Researcher: The target is a HEAT repeat domain-containing protein from Pantoea: MGSVEDTNENALELIGSITRQILLNSPKVSKEDLINALNKLSRDTDDWYVKAACLRALQMLKNRLH

The starting antibody Fv, numbered sequentially along each chain, is: VH: QVQLQQSGPELVRPGVSVKISCKGSGYSFTYSSIHWVKQSHAESLEWIGVIYEVIGKANYNQKFKDKATMTVDISSSTAYLELARLTSEDSAIYYCARRVLVKPKHIYWGQGTLVTVSS VL: DIVMTQTPKFLLVSAGDKVTITCKASQSVGIMLTWYQQKPGQSPKLLIYYSNKRQTGVPDRFTGSGYGTDFTFTISTVQAEDLAVYFCQQILSPYYTFGGGTKVEIK

A model of the two together, with the target as the first chain:
């Protein structure tokens, strides 16, 4: 369904959204917090559009440059 | 316990815009997709689009891409559908529906908002 | 976009009859298909998800089957309260299209 560029954009927006959500309940956000939240969402959803964004976001966070 | 309350009916003249709200309660808004559906008559449901809270992105049925704009305000748990340049063909009941991304059998529907475009 | 073709458009049946409604997708949706019931004046109600799974509280007379492009919804013994319009919807994200609906009336 989407292109590689669309998946990258979705991944970046997802990282931002999860960051904001964590900051509502904590004074800081670590990389590990983001990875844990993304792993949980990726595992638990049947929505492939969201799952694809999660997996790309995880790839971005685990790889230093993309 | 989960409830979606839509704004009241609209009677408008052709050519104006209308903005329908869909306020959620009894749940966390964050892990949902919000769908909008048009019903022109009893035997017609048309999917307008979906907006994903966690991505902040909307995906539209191509038919509605130039007609509808979906937004969400996470802080108030409210989703919006704006319909532009209304004609009589836009007269319909509009529904919002919330689908829980991690519990896929859980979908909740608003009560519908009647939009009537009179000449 | 995935087109959902739903047949028939209308059924007039007697109580106790079997109702069969079909939906055909223009491309495979796997098991990502739902069936809705909408009674007059009400919002749609989910009956079947993932092609063949009944939602909590849905009577056993409602069943679904199918995979890929061809899906079937059945009411084994229709009751007067089943008067409604029935819709399939494919839910293969991010585009979610409905079938054209089937009006079921009880004579």
């Amino acid at each position: 369904m989407g292109s590689v560029e669309d998946t990258n954009e979705n991944a970046l927006e997802l990282i931002g959204s999860i960051t904001r959500q964590i900051l509502l309940n904590s004074p800081k956000v670590s990389k590990e917090d983001l990875i844990n939240a993304l792993n949980k969402l990726s595992r638990d959803t049947d929505d492939w559009y969201v799952k694809a964004a999660c997996l790309r976001a995880l790839q971005m966070l685990k790889n230093r440059l993309h | 316990q989960v409830q979606l309350q839509q704004s009241g009916p609209e009677l408008v003249r052709p050519g104006v815009s209308v903005k329908i709200s869909c306020k959620g309660s009894g749940y966390s808004f964050t892990y949902s997709s919000i769908h909008w559906v048009k019903q022109s008559h009893a035997e017609s449901l048309e999917w307008i689009g979906v907006i994903y809270e966690v991505i902040g992105k909307a995906n539209y049925n191509q038919k509605f891409k130039d007609k509808a704009t979906m937004t969400v305000d996470i802080s108030s748990s409210t989703a919006y559908l704006e319909l532009a340049r209304l004609t009589s063909e836009d007269s319909a009941i509009y529904y919002c529906a919330r689908r829980v991304l991690v519990k896929p059998k859980h979908i909740y529907w608003g009560q519908g908002t009647l939009v009537t475009v009179s000449s | 976009d995935i087109v959902m073709t739903q047949t028939p458009k209308f059924l007039l049946v007697s109580a106790g009859d079997k109702v069969t409604i079909t939906c055909k997708a223009s491309q495979s949706v796997g098991i990502m298909l739902t069936w809705y019931q909408q009674k007059p004046g009400q919002s749609p109600k989910l009956l079947i998800y993932y092609s063949n799974k009944r939602q909590t509280g849905v009577p056993d007379r409602f069943t679904g089957s199918g995979y890929g492009t061809d899906f079937t919804f059945t009411i084994s013994t229709v009751q007067a309260e089943d008067l409604a319009v029935y819709f399939c919807q494919q839910i293969l994200s991010p585009y979610y299209t409905f079938g054209g609906g089937t009006k079921v009336e009880i004579k």

Modeller: All structures and outcomes here come from predictions, not from measurements of binding.

Researcher: What happens with VH G56N and VL M32L together?

Modeller: Predicted binding is improved. VH N56 in CDR-H2 packs against target E13, which glycine did not reach, while VL position 32 in CDR-L1 gives up its packing on target D46. VH I55 also trades target V50 for L14. Neither edit can be credited alone, and both enter the running best.

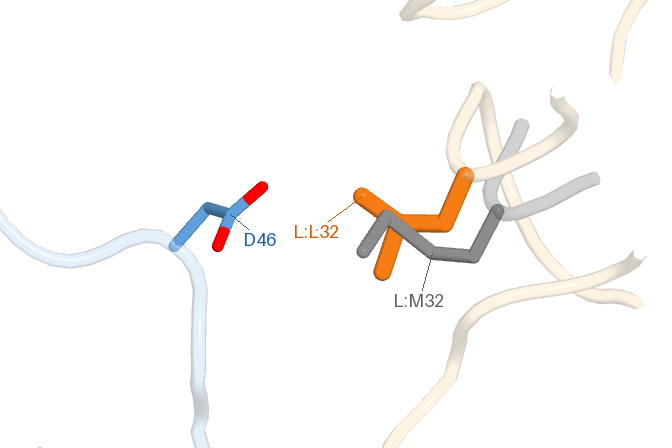
VL M32L near target D46, with the old side chain gray, the new one orange and target residues blue. Dashes in these pictures mark polar contacts in a single prediction; the text goes by what most predictions agree on, which may be fewer bonds.

Researcher: And VL Y95K in CDR-L3?

Modeller: It is predicted to destabilize the complex severely, leaving no reliable binding pose. VL Y95 has no stable target contact to lose, so its ring may instead support the loop.

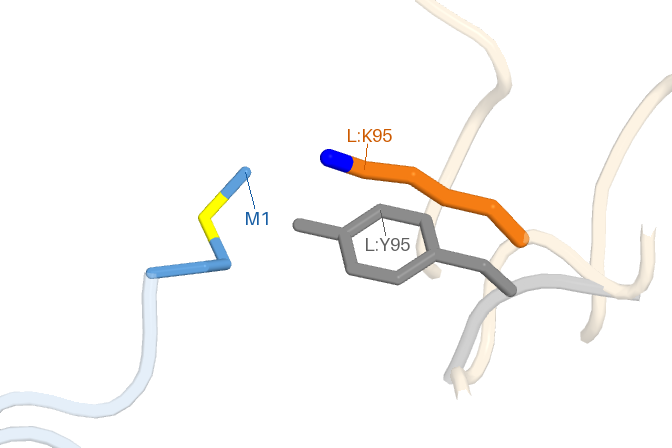
VL Y95K overlaid on the earlier pose, with target M1.

Researcher: How does VH P104V fare?

Modeller: It underperforms in silico. This CDR-H3 proline rests against target D46, and with valine the pose becomes uncertain. Proline's restricted backbone may help shape the loop.

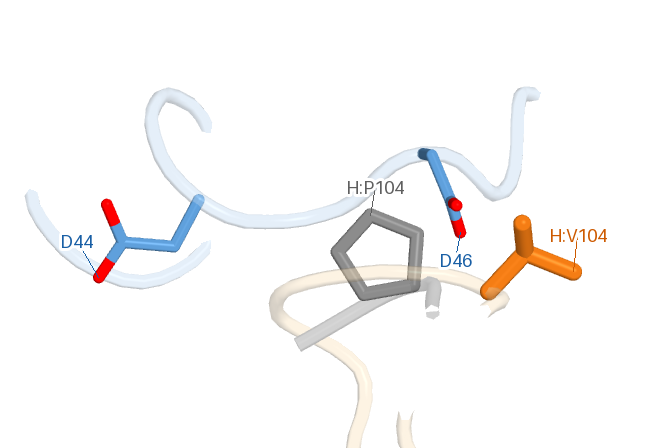
VH P104V with target D44 and D46.

Researcher: What about VH I55L in CDR-H2?

Modeller: Predicted binding is greatly improved, making this the running best. Leucine packs on the same target residues, N10, L14 and Y49, while VL S93 and P94 lose a hydrogen bond and packing, respectively, to target W48. The contacts do not explain the gain, though branching farther from the backbone may fit this partly hydrophobic patch better.

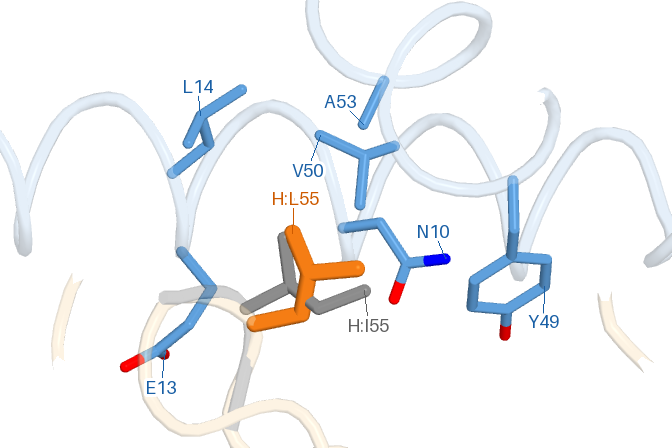
VH I55L among target N10, E13, L14, Y49, V50 and A53.

Researcher: What do VH K57N and VH V102I do?

Modeller: The pair is computed to be highly unfavorable, with no dependable pose. VH K57 forms salt bridges with target D6 and E9 and packs on Y49, while VH V102 lies against target L41 and D44. Losing the positive charge is a plausible cause, but the bulkier isoleucine could contribute.

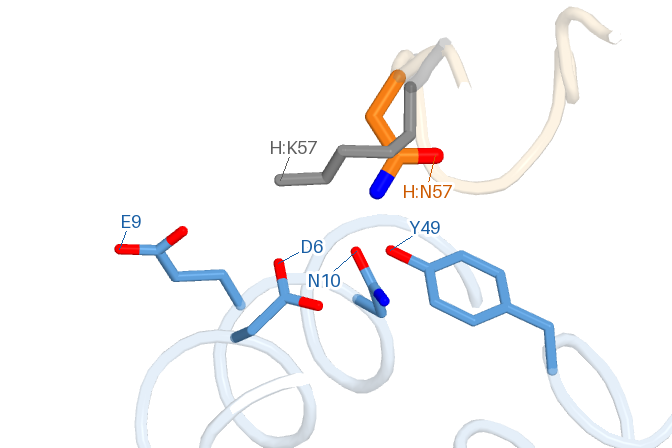
VH K57N overlaid on the earlier pose, with target D6, E9, N10 and Y49.

Researcher: And VL L32V with VL Y96W?

Modeller: Predicted binding is sharply reduced. VL position 32 only grazes the target either way, but tryptophan loses VL Y96's hydrogen bond to target D47. VL Y50's packing on target D46 and VL S93's bond to the target W48 backbone also go. The larger ring may disturb its neighbors, though its effect is not isolated.

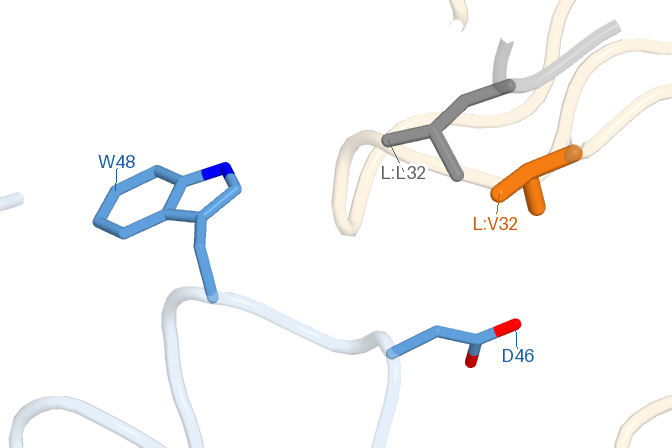
VL L32V with target D46 and W48.

Researcher: How about VH T30I plus VH K103R?

Modeller: This variant outperforms in silico and becomes the running best. In CDR-H1, isoleucine keeps threonine's packing on target Q21 but cannot keep its hydrogen bond. VH position 103 makes no lasting contact before or after, so the source of the gain is unclear.

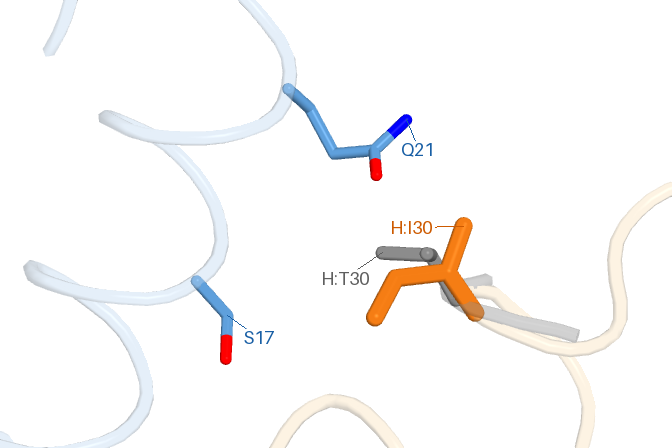
VH T30I with target S17 and Q21.

Researcher: What is the result of VL Y96R?

Modeller: It is predicted to be very damaging, and no trustworthy pose emerges. The tyrosine hydrogen-bonds to target D47. Arginine could in principle pair with that aspartate, but its long, charged side chain may suit the space poorly.

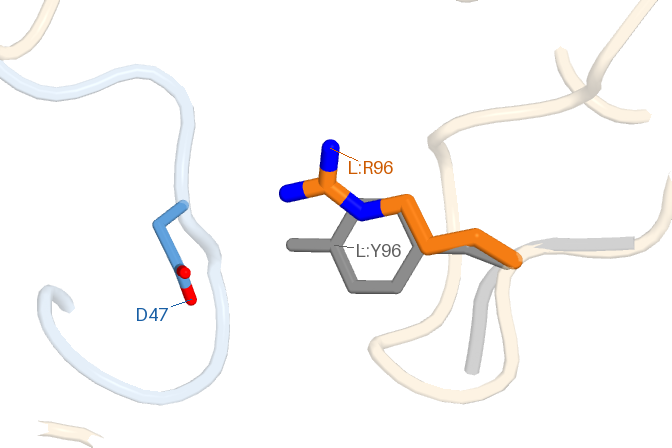
VL Y96R overlaid on the earlier pose, with target D47.

Researcher: And VL P94V?

Modeller: Predicted binding is much reduced. Valine loses proline's packing on target Y49 and the pose shifts, separating VH Y31 from target I18, VH L101 from target D47 and VH V102 from target L41. This CDR-L3 proline may help orient the whole Fv.

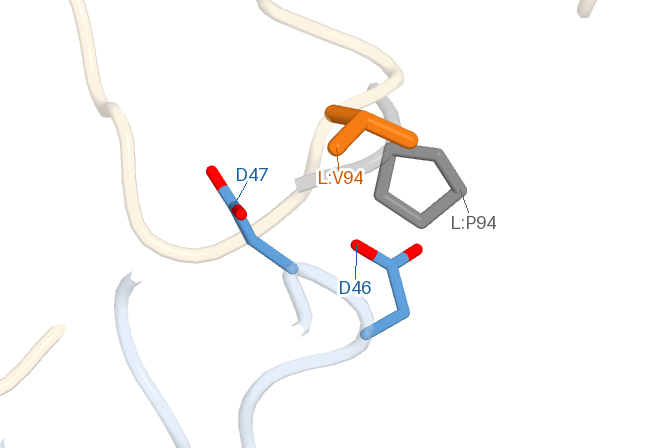
VL P94V, with the old binder overlaid on the new pose, near target D46 and D47.

Researcher: What comes of VH E53P and VL G30S?

Modeller: They are computed to be unfavorable together. VH position 53 still just brushes target S17, VL position 30 stays out of steady contact, and VH Y31 leaves target Q21. Either edit could restrict its loop's backbone.

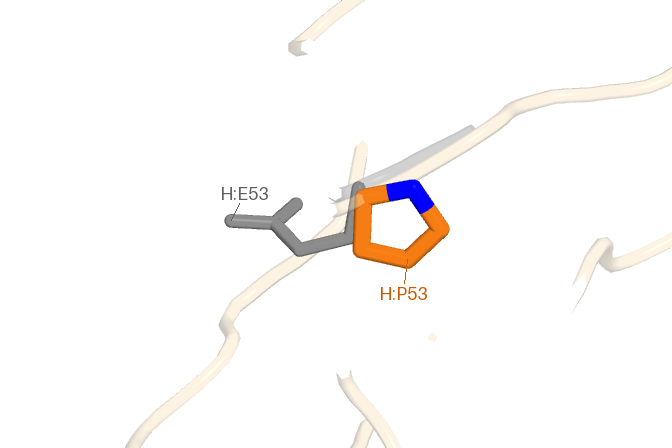
VH E53P, with no target residue close enough to show.

Researcher: What about VL L92Y?

Modeller: It is predicted to destabilize the complex strongly, without a credible pose. The leucine only skims target W48, so there is little contact to lose. A large ring may crowd this part of CDR-L3.

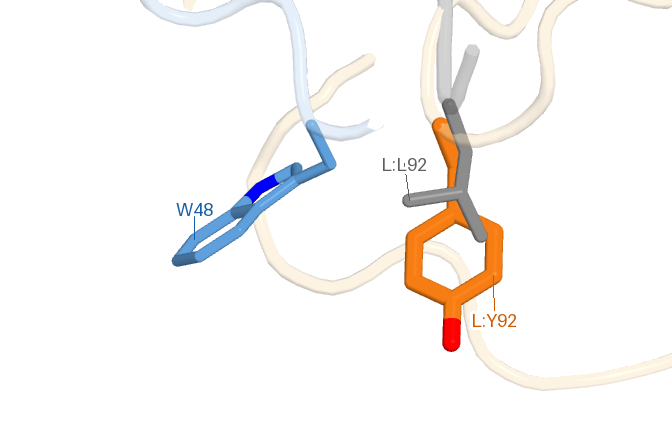
VL L92Y overlaid on the earlier pose, with target W48.

Researcher: And VL Y50E with VL I91M?

Modeller: The variant underperforms in silico. VL Y50 in CDR-L2 packs on and hydrogen-bonds to target D46, whereas glutamate puts a like charge beside it. VL position 91 loses its faint touch on the same aspartate. Repulsion is a likely factor, though the edits are not separated.

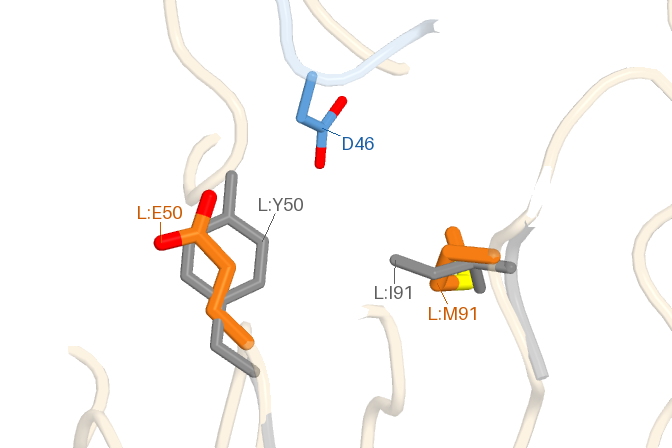
VL Y50E and I91M with target D46.

Researcher: How do VH V100N and VH K105N fare?

Modeller: Predicted binding is reduced. Neither CDR-H3 position holds a target contact before or after, yet VH P104 leaves target D46, and VH Y31 moves from target I18 and Q21 to L41. The effect appears indirect.

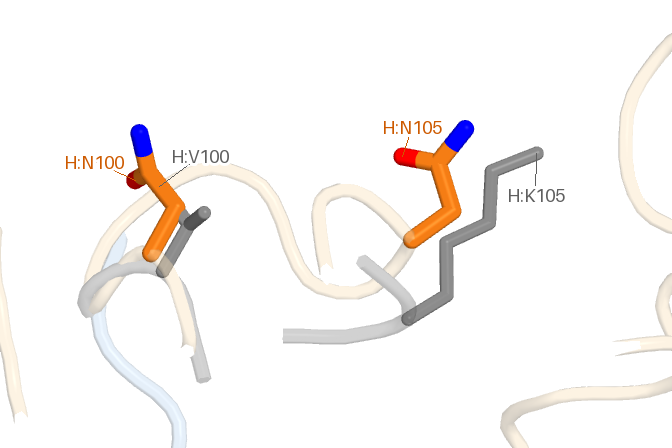
VH V100N and K105N, with no target residue close enough to show.

Researcher: And VH V100N alone?

Modeller: It too is computed to be unfavorable, with the same changes at VH Y31 and P104. This edit is therefore enough to cause a drop, perhaps because the hydrophobic valine supports CDR-H3 from within the Fv.

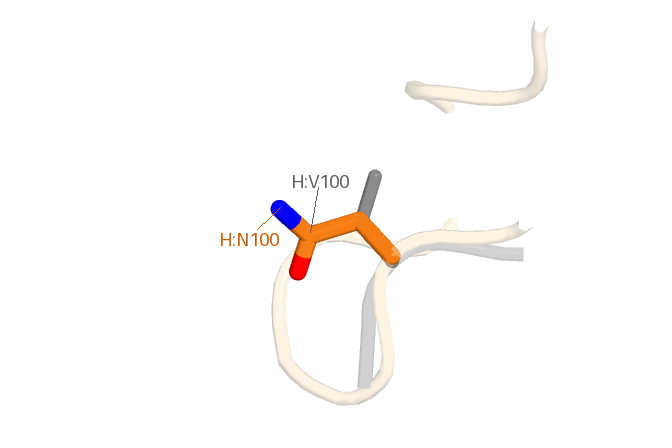
VH V100N, with no target residue close enough to show.

Researcher: What if VL L92Y and VL P94V are combined?

Modeller: Together they are predicted to be very damaging, as each is alone. No reliable pose remains, so neither appears to compensate for the other in the loop facing target W48 and Y49.

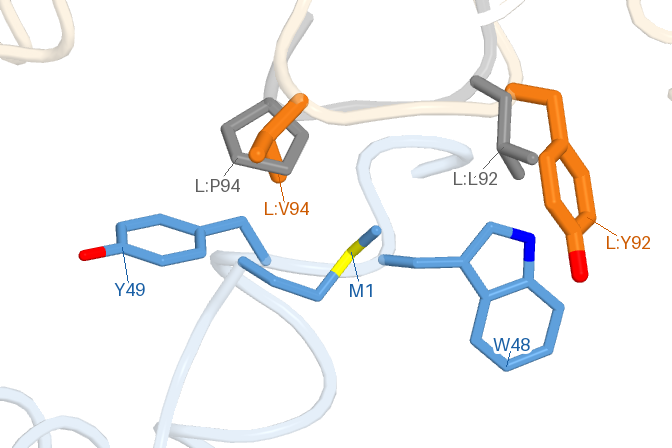
VL P94V and L92Y overlaid on the earlier pose, with target M1, W48 and Y49.

Researcher: What about VL Y50S with VL Y96F?

Modeller: Predicted binding is essentially unchanged, and the running best stays. Serine loses contact with target D46, and phenylalanine, lacking the hydroxyl, only grazes target D47. Both hydrogen bonds thus seem dispensable in this pairing. Given the tryptophan and arginine variants, a ring of this size may be what VL position 96 needs.

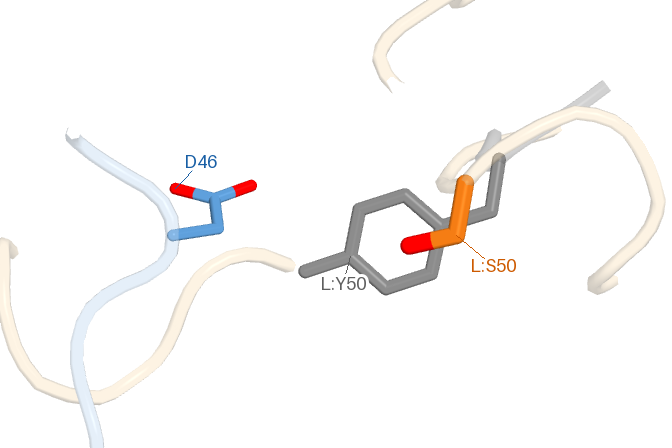
VL Y50S with target D46.

Researcher: And VH E53V with VH L101N?

Modeller: The pair underperforms badly in silico. VH position 53 still only brushes target S17. VH L101 packs on target D47 and V50 and makes a backbone hydrogen bond to T45, whereas asparagine merely skims target D44 and T45. Losing that hydrophobic packing probably matters, though VH E53V may share responsibility.

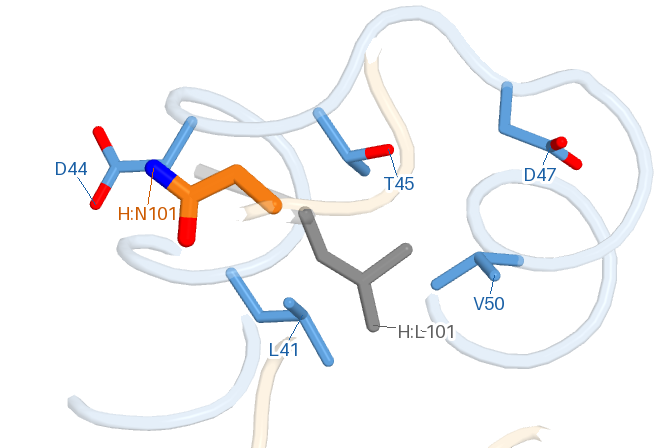
VH L101N with target L41, D44, T45, D47 and V50.

Researcher: Which design is best overall?

Modeller: The one carrying VH T30I, I55L, G56N and K103R with VL M32L. Its predicted binding is greatly improved over the start, and the modelled interface is moderately confident. Its sequence is: VH: QVQLQQSGPELVRPGVSVKISCKGSGYSFIYSSIHWVKQSHAESLEWIGVIYEVLNKANYNQKFKDKATMTVDISSSTAYLELARLTSEDSAIYYCARRVLVRPKHIYWGQGTLVTVSS VL: DIVMTQTPKFLLVSAGDKVTITCKASQSVGILLTWYQQKPGQSPKLLIYYSNKRQTGVPDRFTGSGYGTDFTFTISTVQAEDLAVYFCQQILSPYYTFGGGTKVEIK

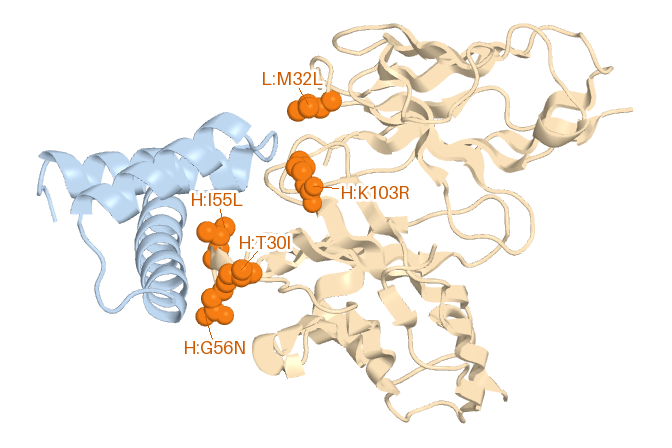
The final complex, with the target pale blue, the binder pale orange and the changed side chains as orange spheres.

Researcher: What does this target want from a binder?

Modeller: The predictions favor hydrophobic packing on its helices, with positive charges facing its acidic residues. Leucine at VH 55, against target N10, L14 and Y49, is the clearest single gain. VH I30 and Y31 cover target Q21, and VH L101 and V102 reach target V50 and L41. VH K57 pairs with target D6 and E9, and VH R99 with target D46, while VH Y52 and VL S93 hydrogen-bond to target D47. Several of these roles rest on modelled contacts or paired edits only.

The predictions also favor keeping the residues that probably shape the loops: prolines at VH 104 and VL 94, valine at VH 100, leucine at VL 92 and tyrosine at VL 95, along with tyrosine or perhaps phenylalanine at VL 96. They argue against a negative charge beside target D46, bulkier rings in CDR-L3, positive charges at VL 95 or 96, and asparagine at VH 100 or, less certainly, VH 101.